# Side-chain replacements in a minibinder against a DUF960 protein

The target was a DUF960 domain-containing protein from Eubacteriales.

Target sequence: MFDRERYLTKGVAKEIEVEMQILLWSLVDNLQPPKDYLQVFELLKLSNGSTRIVHTQEEPEYRSEISVDIEVSKERLKIFIIDSGEYSTMLLSSEY

Starting binder: DPLYFLLIGNYIYYKKKGDEEKAEKVFKFLKKISSEEEIKEYIEKRGDDFNVNVDEDDDDPALFKLVN

Folding the sequences together gives this model.
Amino acid sequence: MFDRERYLTKGVAKEIEVEMQILLWSLVDNLQPPKDYLQVFELLKLSNGSTRIVHTQEEPEYRSEISVDIEVSKERLKIFIIDSGEYSTMLLSSEY
Amino acid sequence: DPLYFLLIGNYIYYKKKGDEEKAEKVFKFLKKISSEEEIKEYIEKRGDDFNVNVDEDDDDPALFKLVN
């Protein structure tokens, strides 16, 4: 899972800097198996310029929070990483 | 390497969009995991396979797709 080609949408490329893209993928890569095909990330802009990242999956149930010094342009963004078997895609929740 | 593939796709997209600042940021990450020579050779040989879509009016949200 998540070990094939990694695609993204134009929305992600516009809203999410590459450093953040790398980080979100690493959070999936470091997740203990088994992994849900849908990985959900909520990015929350903090007053100090940092970003709170809430990572969730449904099965098995998992939730984590971290804060990083990588800026986001919006106060809140929700990002999906979806494994489709032959490839995986990072997209905005609004593009789902 | 999935990360390398992701970064190459981003780089080609930003170059086609004319966003040199973002393209340079991506290139810096690419150089952390490969050499400049290998990156340029890969793009020269395989870059067209990515079929990068810069058209904002296109219904397909995908940034790039590999073609046969």

All structures and effects were computed, not measured experimentally.

## Trial 1: Y14A + L63Q + L66I

In the starting design, the first baseline, binder Tyr14 contacted target Ala13, Leu63 lay against target Leu8, Thr9, Lys10 and Ala13, and Leu66 touched target Glu5. The triple replacement was predicted to bind worse. No reliable binding arrangement emerged, and no single replacement could be blamed.

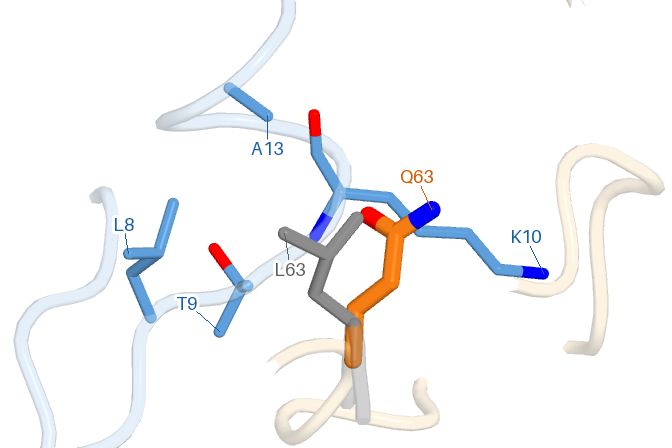
L63Q beside target Leu8, Thr9, Lys10 and Ala13, with the old side chain gray, the new one orange and the target blue. The close-ups each come from a single predicted structure, whose polar contacts are dashed; the discussion ignores those that don't recur across predictions.

## Trial 2: N10W

Asn10, in the binder's first helix, touched target Leu8 and hydrogen-bonded to Gln21. With tryptophan, computed binding went down. The complex became uncertain, perhaps because the bulky indole did not fit a small polar residue's space.

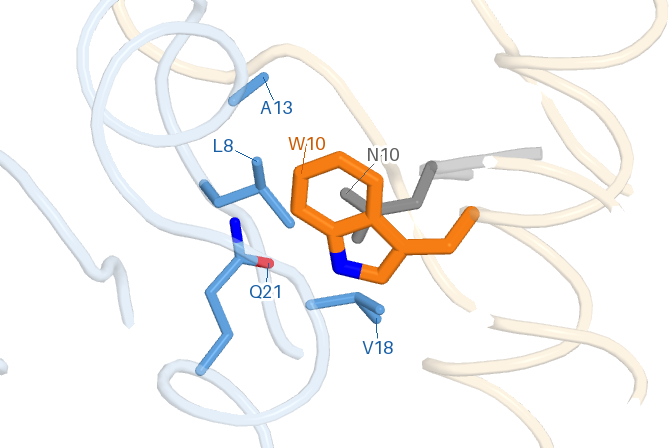
N10W with target Leu8, Ala13, Val18 and Gln21.

## Trial 3: F5K + S35D + P61F

Binder Phe5 rested against target Glu5, Arg6 and Tyr7, while Pro61 touched Thr9 and shared a backbone hydrogen bond with Lys10. Ser35 had no lasting contact. The replacements were expected to reduce affinity. The binder could not be placed reliably, leaving the cause unresolved.

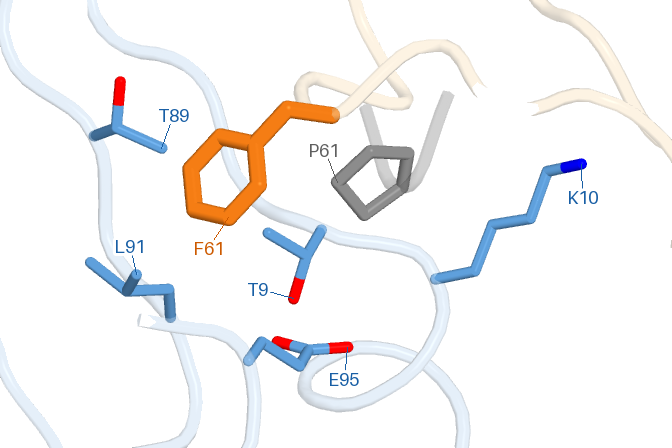
P61F with target Thr9, Lys10, Thr89, Leu91 and Glu95.

## Trial 4: E56H

Glu56, in a binder loop, had no persistent target partner. Histidine lowered computed binding and left the docking uncertain, a result the contacts did not explain.

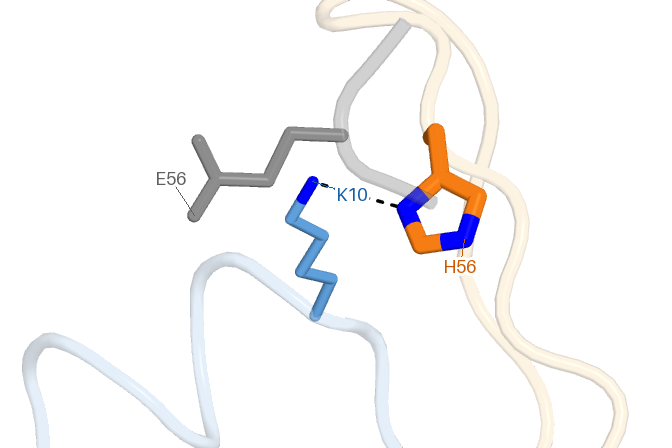
E56H near target Lys10.

## Trial 5: D60E + F64M + L66F

In the binder's terminal loop, Asp60 hydrogen-bonded through its backbone to target Lys10, Phe64 contacted Tyr7 and Leu8, and Leu66 touched Glu5. This variant was predicted to bind worse. It gave no dependable complex, and the three effects could not be separated.

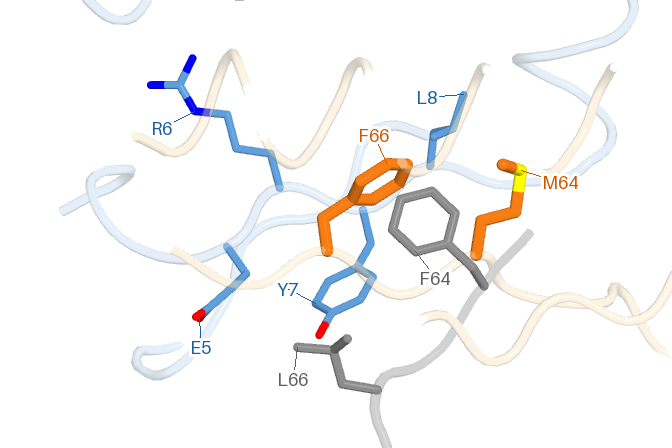
L66F and F64M overlaid on the earlier design's pose, with target Glu5, Arg6, Tyr7 and Leu8.

## Trial 6: L6Y

Leu6, in the binder's first helix, touched only target Arg6. Tyrosine was expected to enhance affinity greatly, and this design became the baseline. Tyr6 kept the Arg6 contact, reached Tyr7, Leu8, Gln21 and Trp25, and hydrogen-bonded to Gln21, which binder Asn10 no longer did. The longer, hydroxyl-tipped ring probably suited a partly polar site between a target strand and helix.

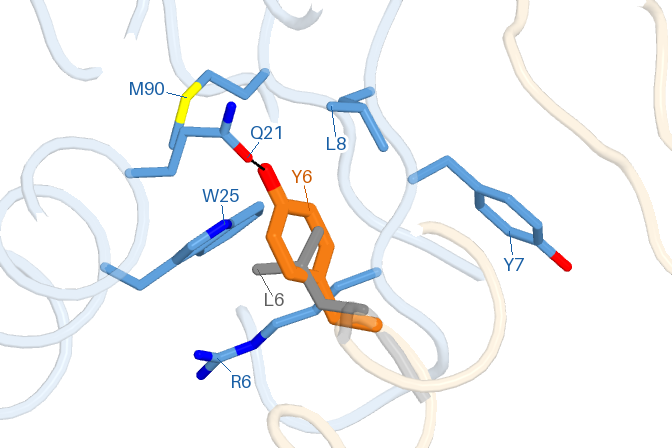
L6Y with target Arg6, Tyr7, Leu8, Gln21, Trp25 and Met90.

## Trial 7: L63G

Binder Leu63 shared a backbone hydrogen bond with target Leu8 and nestled against Leu8, Lys10 and Ala13. With glycine, computed binding went down. Position 63 lost all steady contact, and binder Pro61 let go of Thr9 and Lys10, suggesting that leucine anchored the surrounding loop.

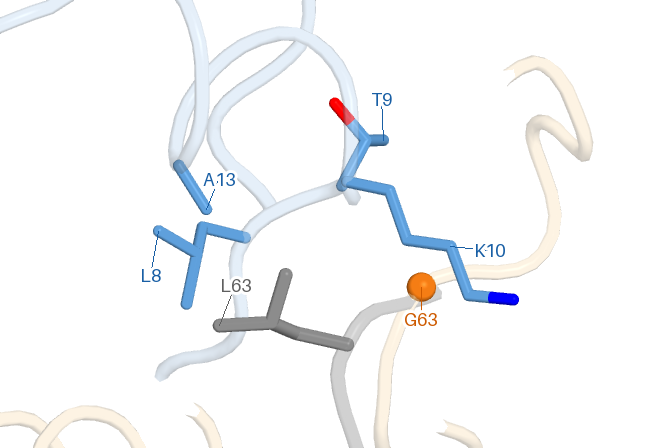
L63G with target Leu8, Thr9, Lys10 and Ala13.

## Trial 8: L63F

The same leucine, lying against target Leu8, Lys10 and Ala13, was replaced by phenylalanine. The variant was predicted to bind far worse. Phe63 touched only Leu8, without the backbone hydrogen bond. Although hydrophobic, the ring was probably the wrong shape for this site.

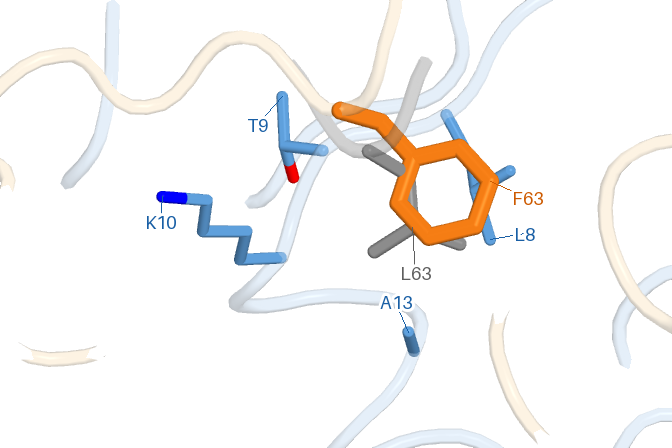
L63F with target Leu8, Thr9, Lys10 and Ala13.

## Trial 9: Y14H

Tyr14, in the binder's first helix, hydrogen-bonded to the backbone of target Ala13. Histidine left computed binding essentially unchanged, and the baseline was kept. His14 only grazed Ala13, so the hydrogen bond apparently contributed little.

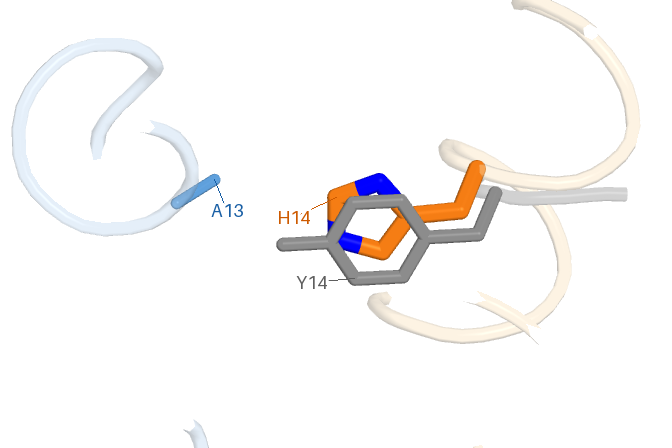
Y14H beside target Ala13.

## Trial 10: F64L

Binder Phe64 covered target Tyr7 and Leu8. Leucine was expected to reduce affinity. Leu64 reached only Tyr7, and neighboring Leu63 lost target Ala13. The broader ring probably covered this stretch of strand better.

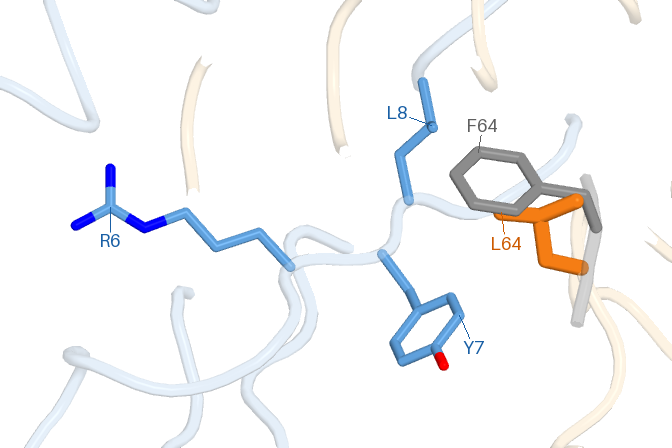
F64L with target Arg6, Tyr7 and Leu8.

## Trial 11: K22R + V26A + A62F

In the binder's second helix, Lys22 hydrogen-bonded to the backbone of target Ala13, and Val26 touched Val18. In the loop, Ala62 brushed target Leu8, Thr9 and Lys10. The combination was predicted to bind better and became the baseline.

Arg22 hydrogen-bonded to the backbone of target Lys14 and formed a salt bridge with Glu17. Phe62 settled against target Tyr7, Tyr87 and Thr89, whereas Ala26 scarcely reached Val18. Charge pairing and added aromatic contact could both have helped, but neither was tested alone.

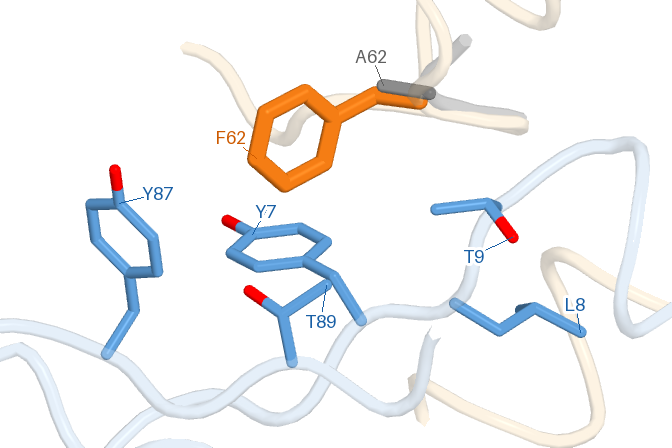
A62F with target Tyr7, Leu8, Thr9, Tyr87 and Thr89.

## Trial 12: L3M + K17A + D60E

Binder Leu3 contacted target Ile22 and Trp25, Lys17 had no steady partner, and the Asp60 backbone hydrogen-bonded to Lys10. With all three replaced, computed binding went down. Met3 added target Arg6, Ala17 made no steady contact and Glu60 kept the hydrogen bond, although binder Pro61 lost Thr9. These changes offered no clear explanation.

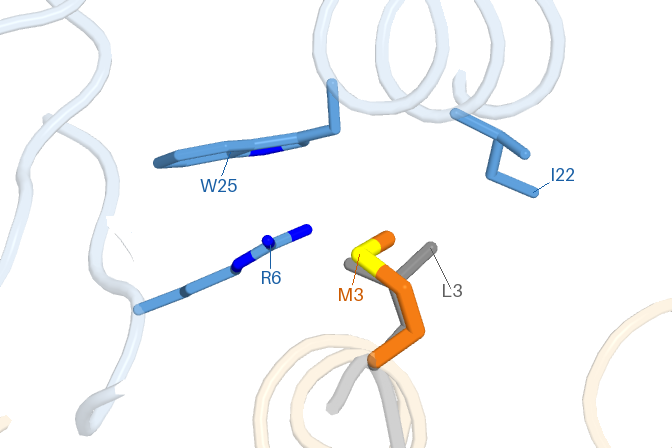
L3M with target Arg6, Ile22 and Trp25.

## Trial 13: F29N

Phe29, in the binder's second helix, lay across target Val18, Glu19 and Ile22. Asparagine was expected to reduce affinity sharply. No trustworthy complex was obtained, probably because a small polar amide could not cover this largely hydrophobic helix face.

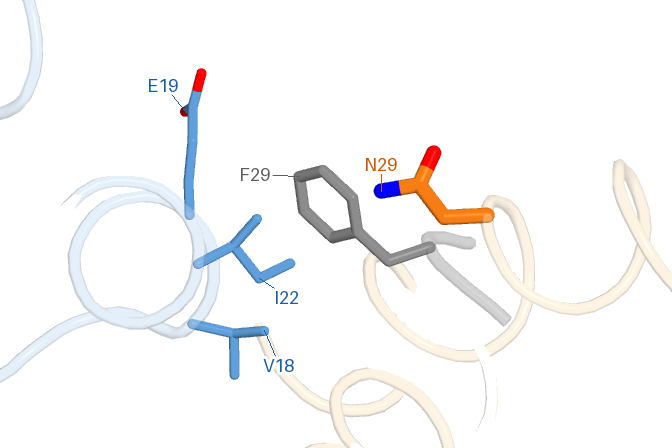
F29N overlaid on the earlier design's pose, with target Val18, Glu19 and Ile22.

## Trial 14: Y6K + K25E + I43L

Binder Tyr6 contacted target Arg6, Tyr7 and Leu8 and hydrogen-bonded to Gln21 and Trp25. Lys25 formed a salt bridge with target Glu17, and Ile43 had no lasting contact. Computed binding fell steeply with these replacements, and the binder's placement became unreliable. Losing the tyrosine and setting a negative charge near Glu17 were both plausible causes.

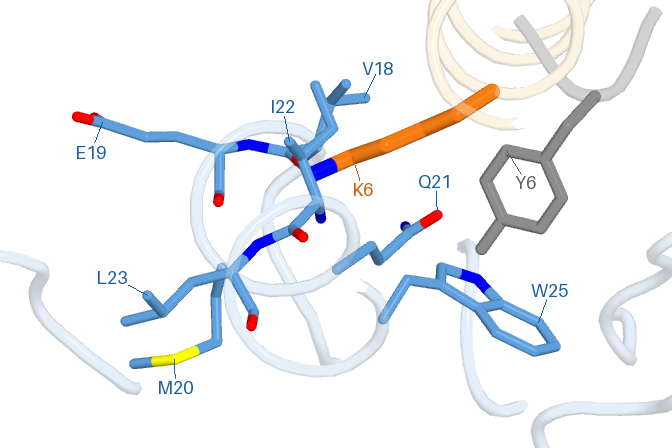
Y6K overlaid on the earlier design's pose, with target Val18, Glu19, Met20, Gln21, Ile22, Leu23 and Trp25.

## Trial 15: L63F

This replacement was repeated in the baseline containing Phe62, where Leu63 touched target Leu8, Thr9, Lys10 and Ala13. The variant was predicted to bind much worse. Phe63 lost Ala13 and the backbone hydrogen bond to Leu8, while binder Phe62, Lys65 and Leu66 all lost target Tyr7. The ring seemingly displaced the loop.

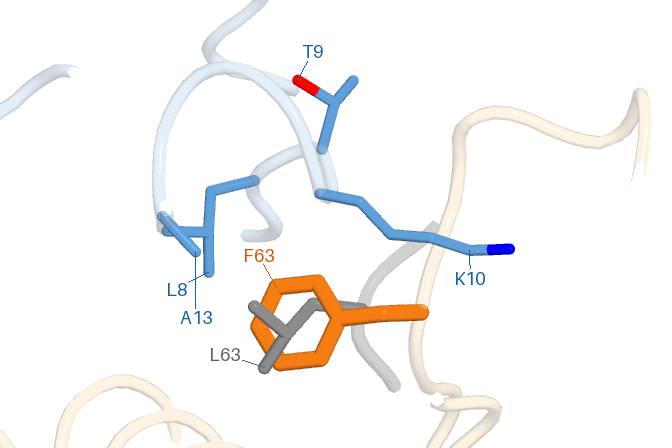
L63F in the Phe62 design, with target Leu8, Thr9, Lys10 and Ala13.

## Trial 16: L3F + D60N + L63H

Binder Leu3 touched target Ile22 and Trp25, Asp60 bonded to Lys10, and Leu63 contacted Leu8 through Lys10 and Ala13. Together, the replacements were expected to reduce affinity substantially. Phe3 added target Arg6 and Asn60 kept its backbone bond. His63 retained the backbone bond to Leu8 but lost Thr9 and Ala13, and binder Arg22 lost its salt bridge. A poorly fitting ring at position 63 would agree with the earlier trials, but its effect was not isolated.

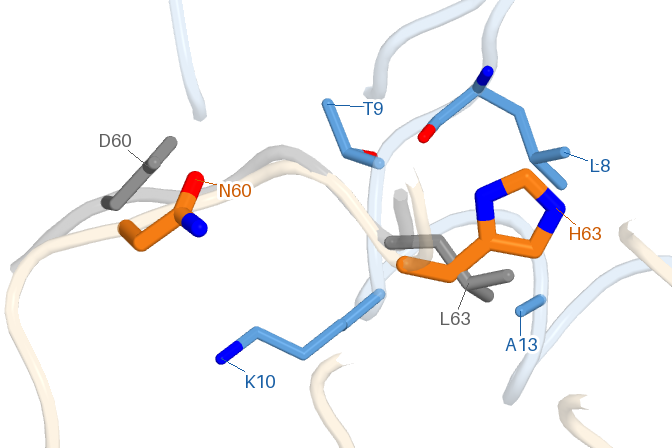
L63H and D60N with target Leu8, Thr9, Lys10 and Ala13.

## Trial 17: D60F

Binder Asp60 hydrogen-bonded through its backbone to target Lys10. With phenylalanine, computed binding went down. Phe60 made only glancing contact with Lys10, and binder Tyr13 and Tyr14 no longer rested against Ala13. The large nonpolar ring may have altered the loop shape that supported the hydrogen bond.

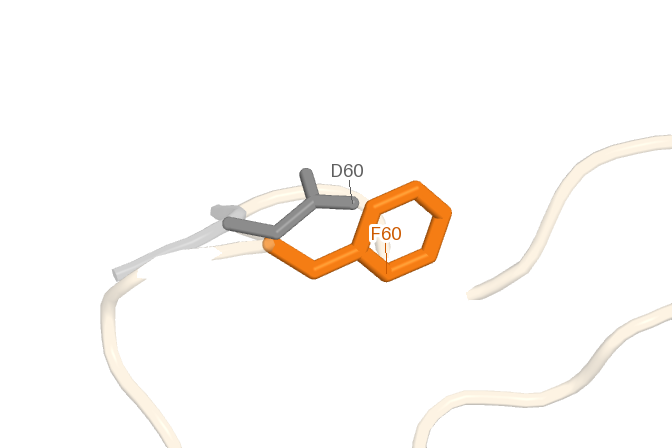
D60F, with no target residue close enough to be drawn.

## The final design

The best design came from trial 11 and carried L6Y + K22R + V26A + A62F. It was predicted to bind far better than the starting design, with a confidently modelled interface.

Final binder: DPLYFYLIGNYIYYKKKGDEERAEKAFKFLKKISSEEEIKEYIEKRGDDFNVNVDEDDDDPFLFKLVN

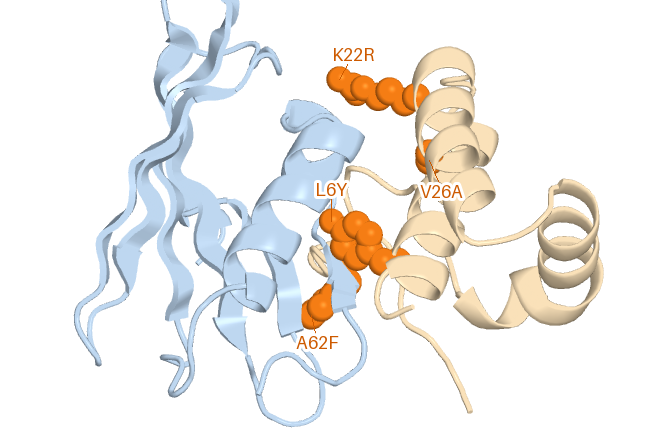
The final complex, with the target pale blue, the binder pale orange and side chains that differ from the start as orange spheres.

## What this target wants from a binder

The predictions favored tyrosine at binder position 6, spanning target Arg6 to Leu8 and hydrogen-bonding to Gln21 and Trp25, and a large hydrophobic residue such as Phe29 over target Val18 and Ile22. In the binder's terminal loop they favored Leu63, with its backbone paired to target Leu8, and aromatic Phe64 over Tyr7 and Leu8. Phe62 against target Tyr7 and Tyr87, and positive Arg22 and Lys25 beside target Glu17, belonged to the best design, though none was tested separately. Binder position 14 tolerated histidine.

The predictions argued against glycine or a ring at binder position 63, a small polar residue at 29, leucine at 64, bulky aromatics at 10 or 60, and histidine at 56.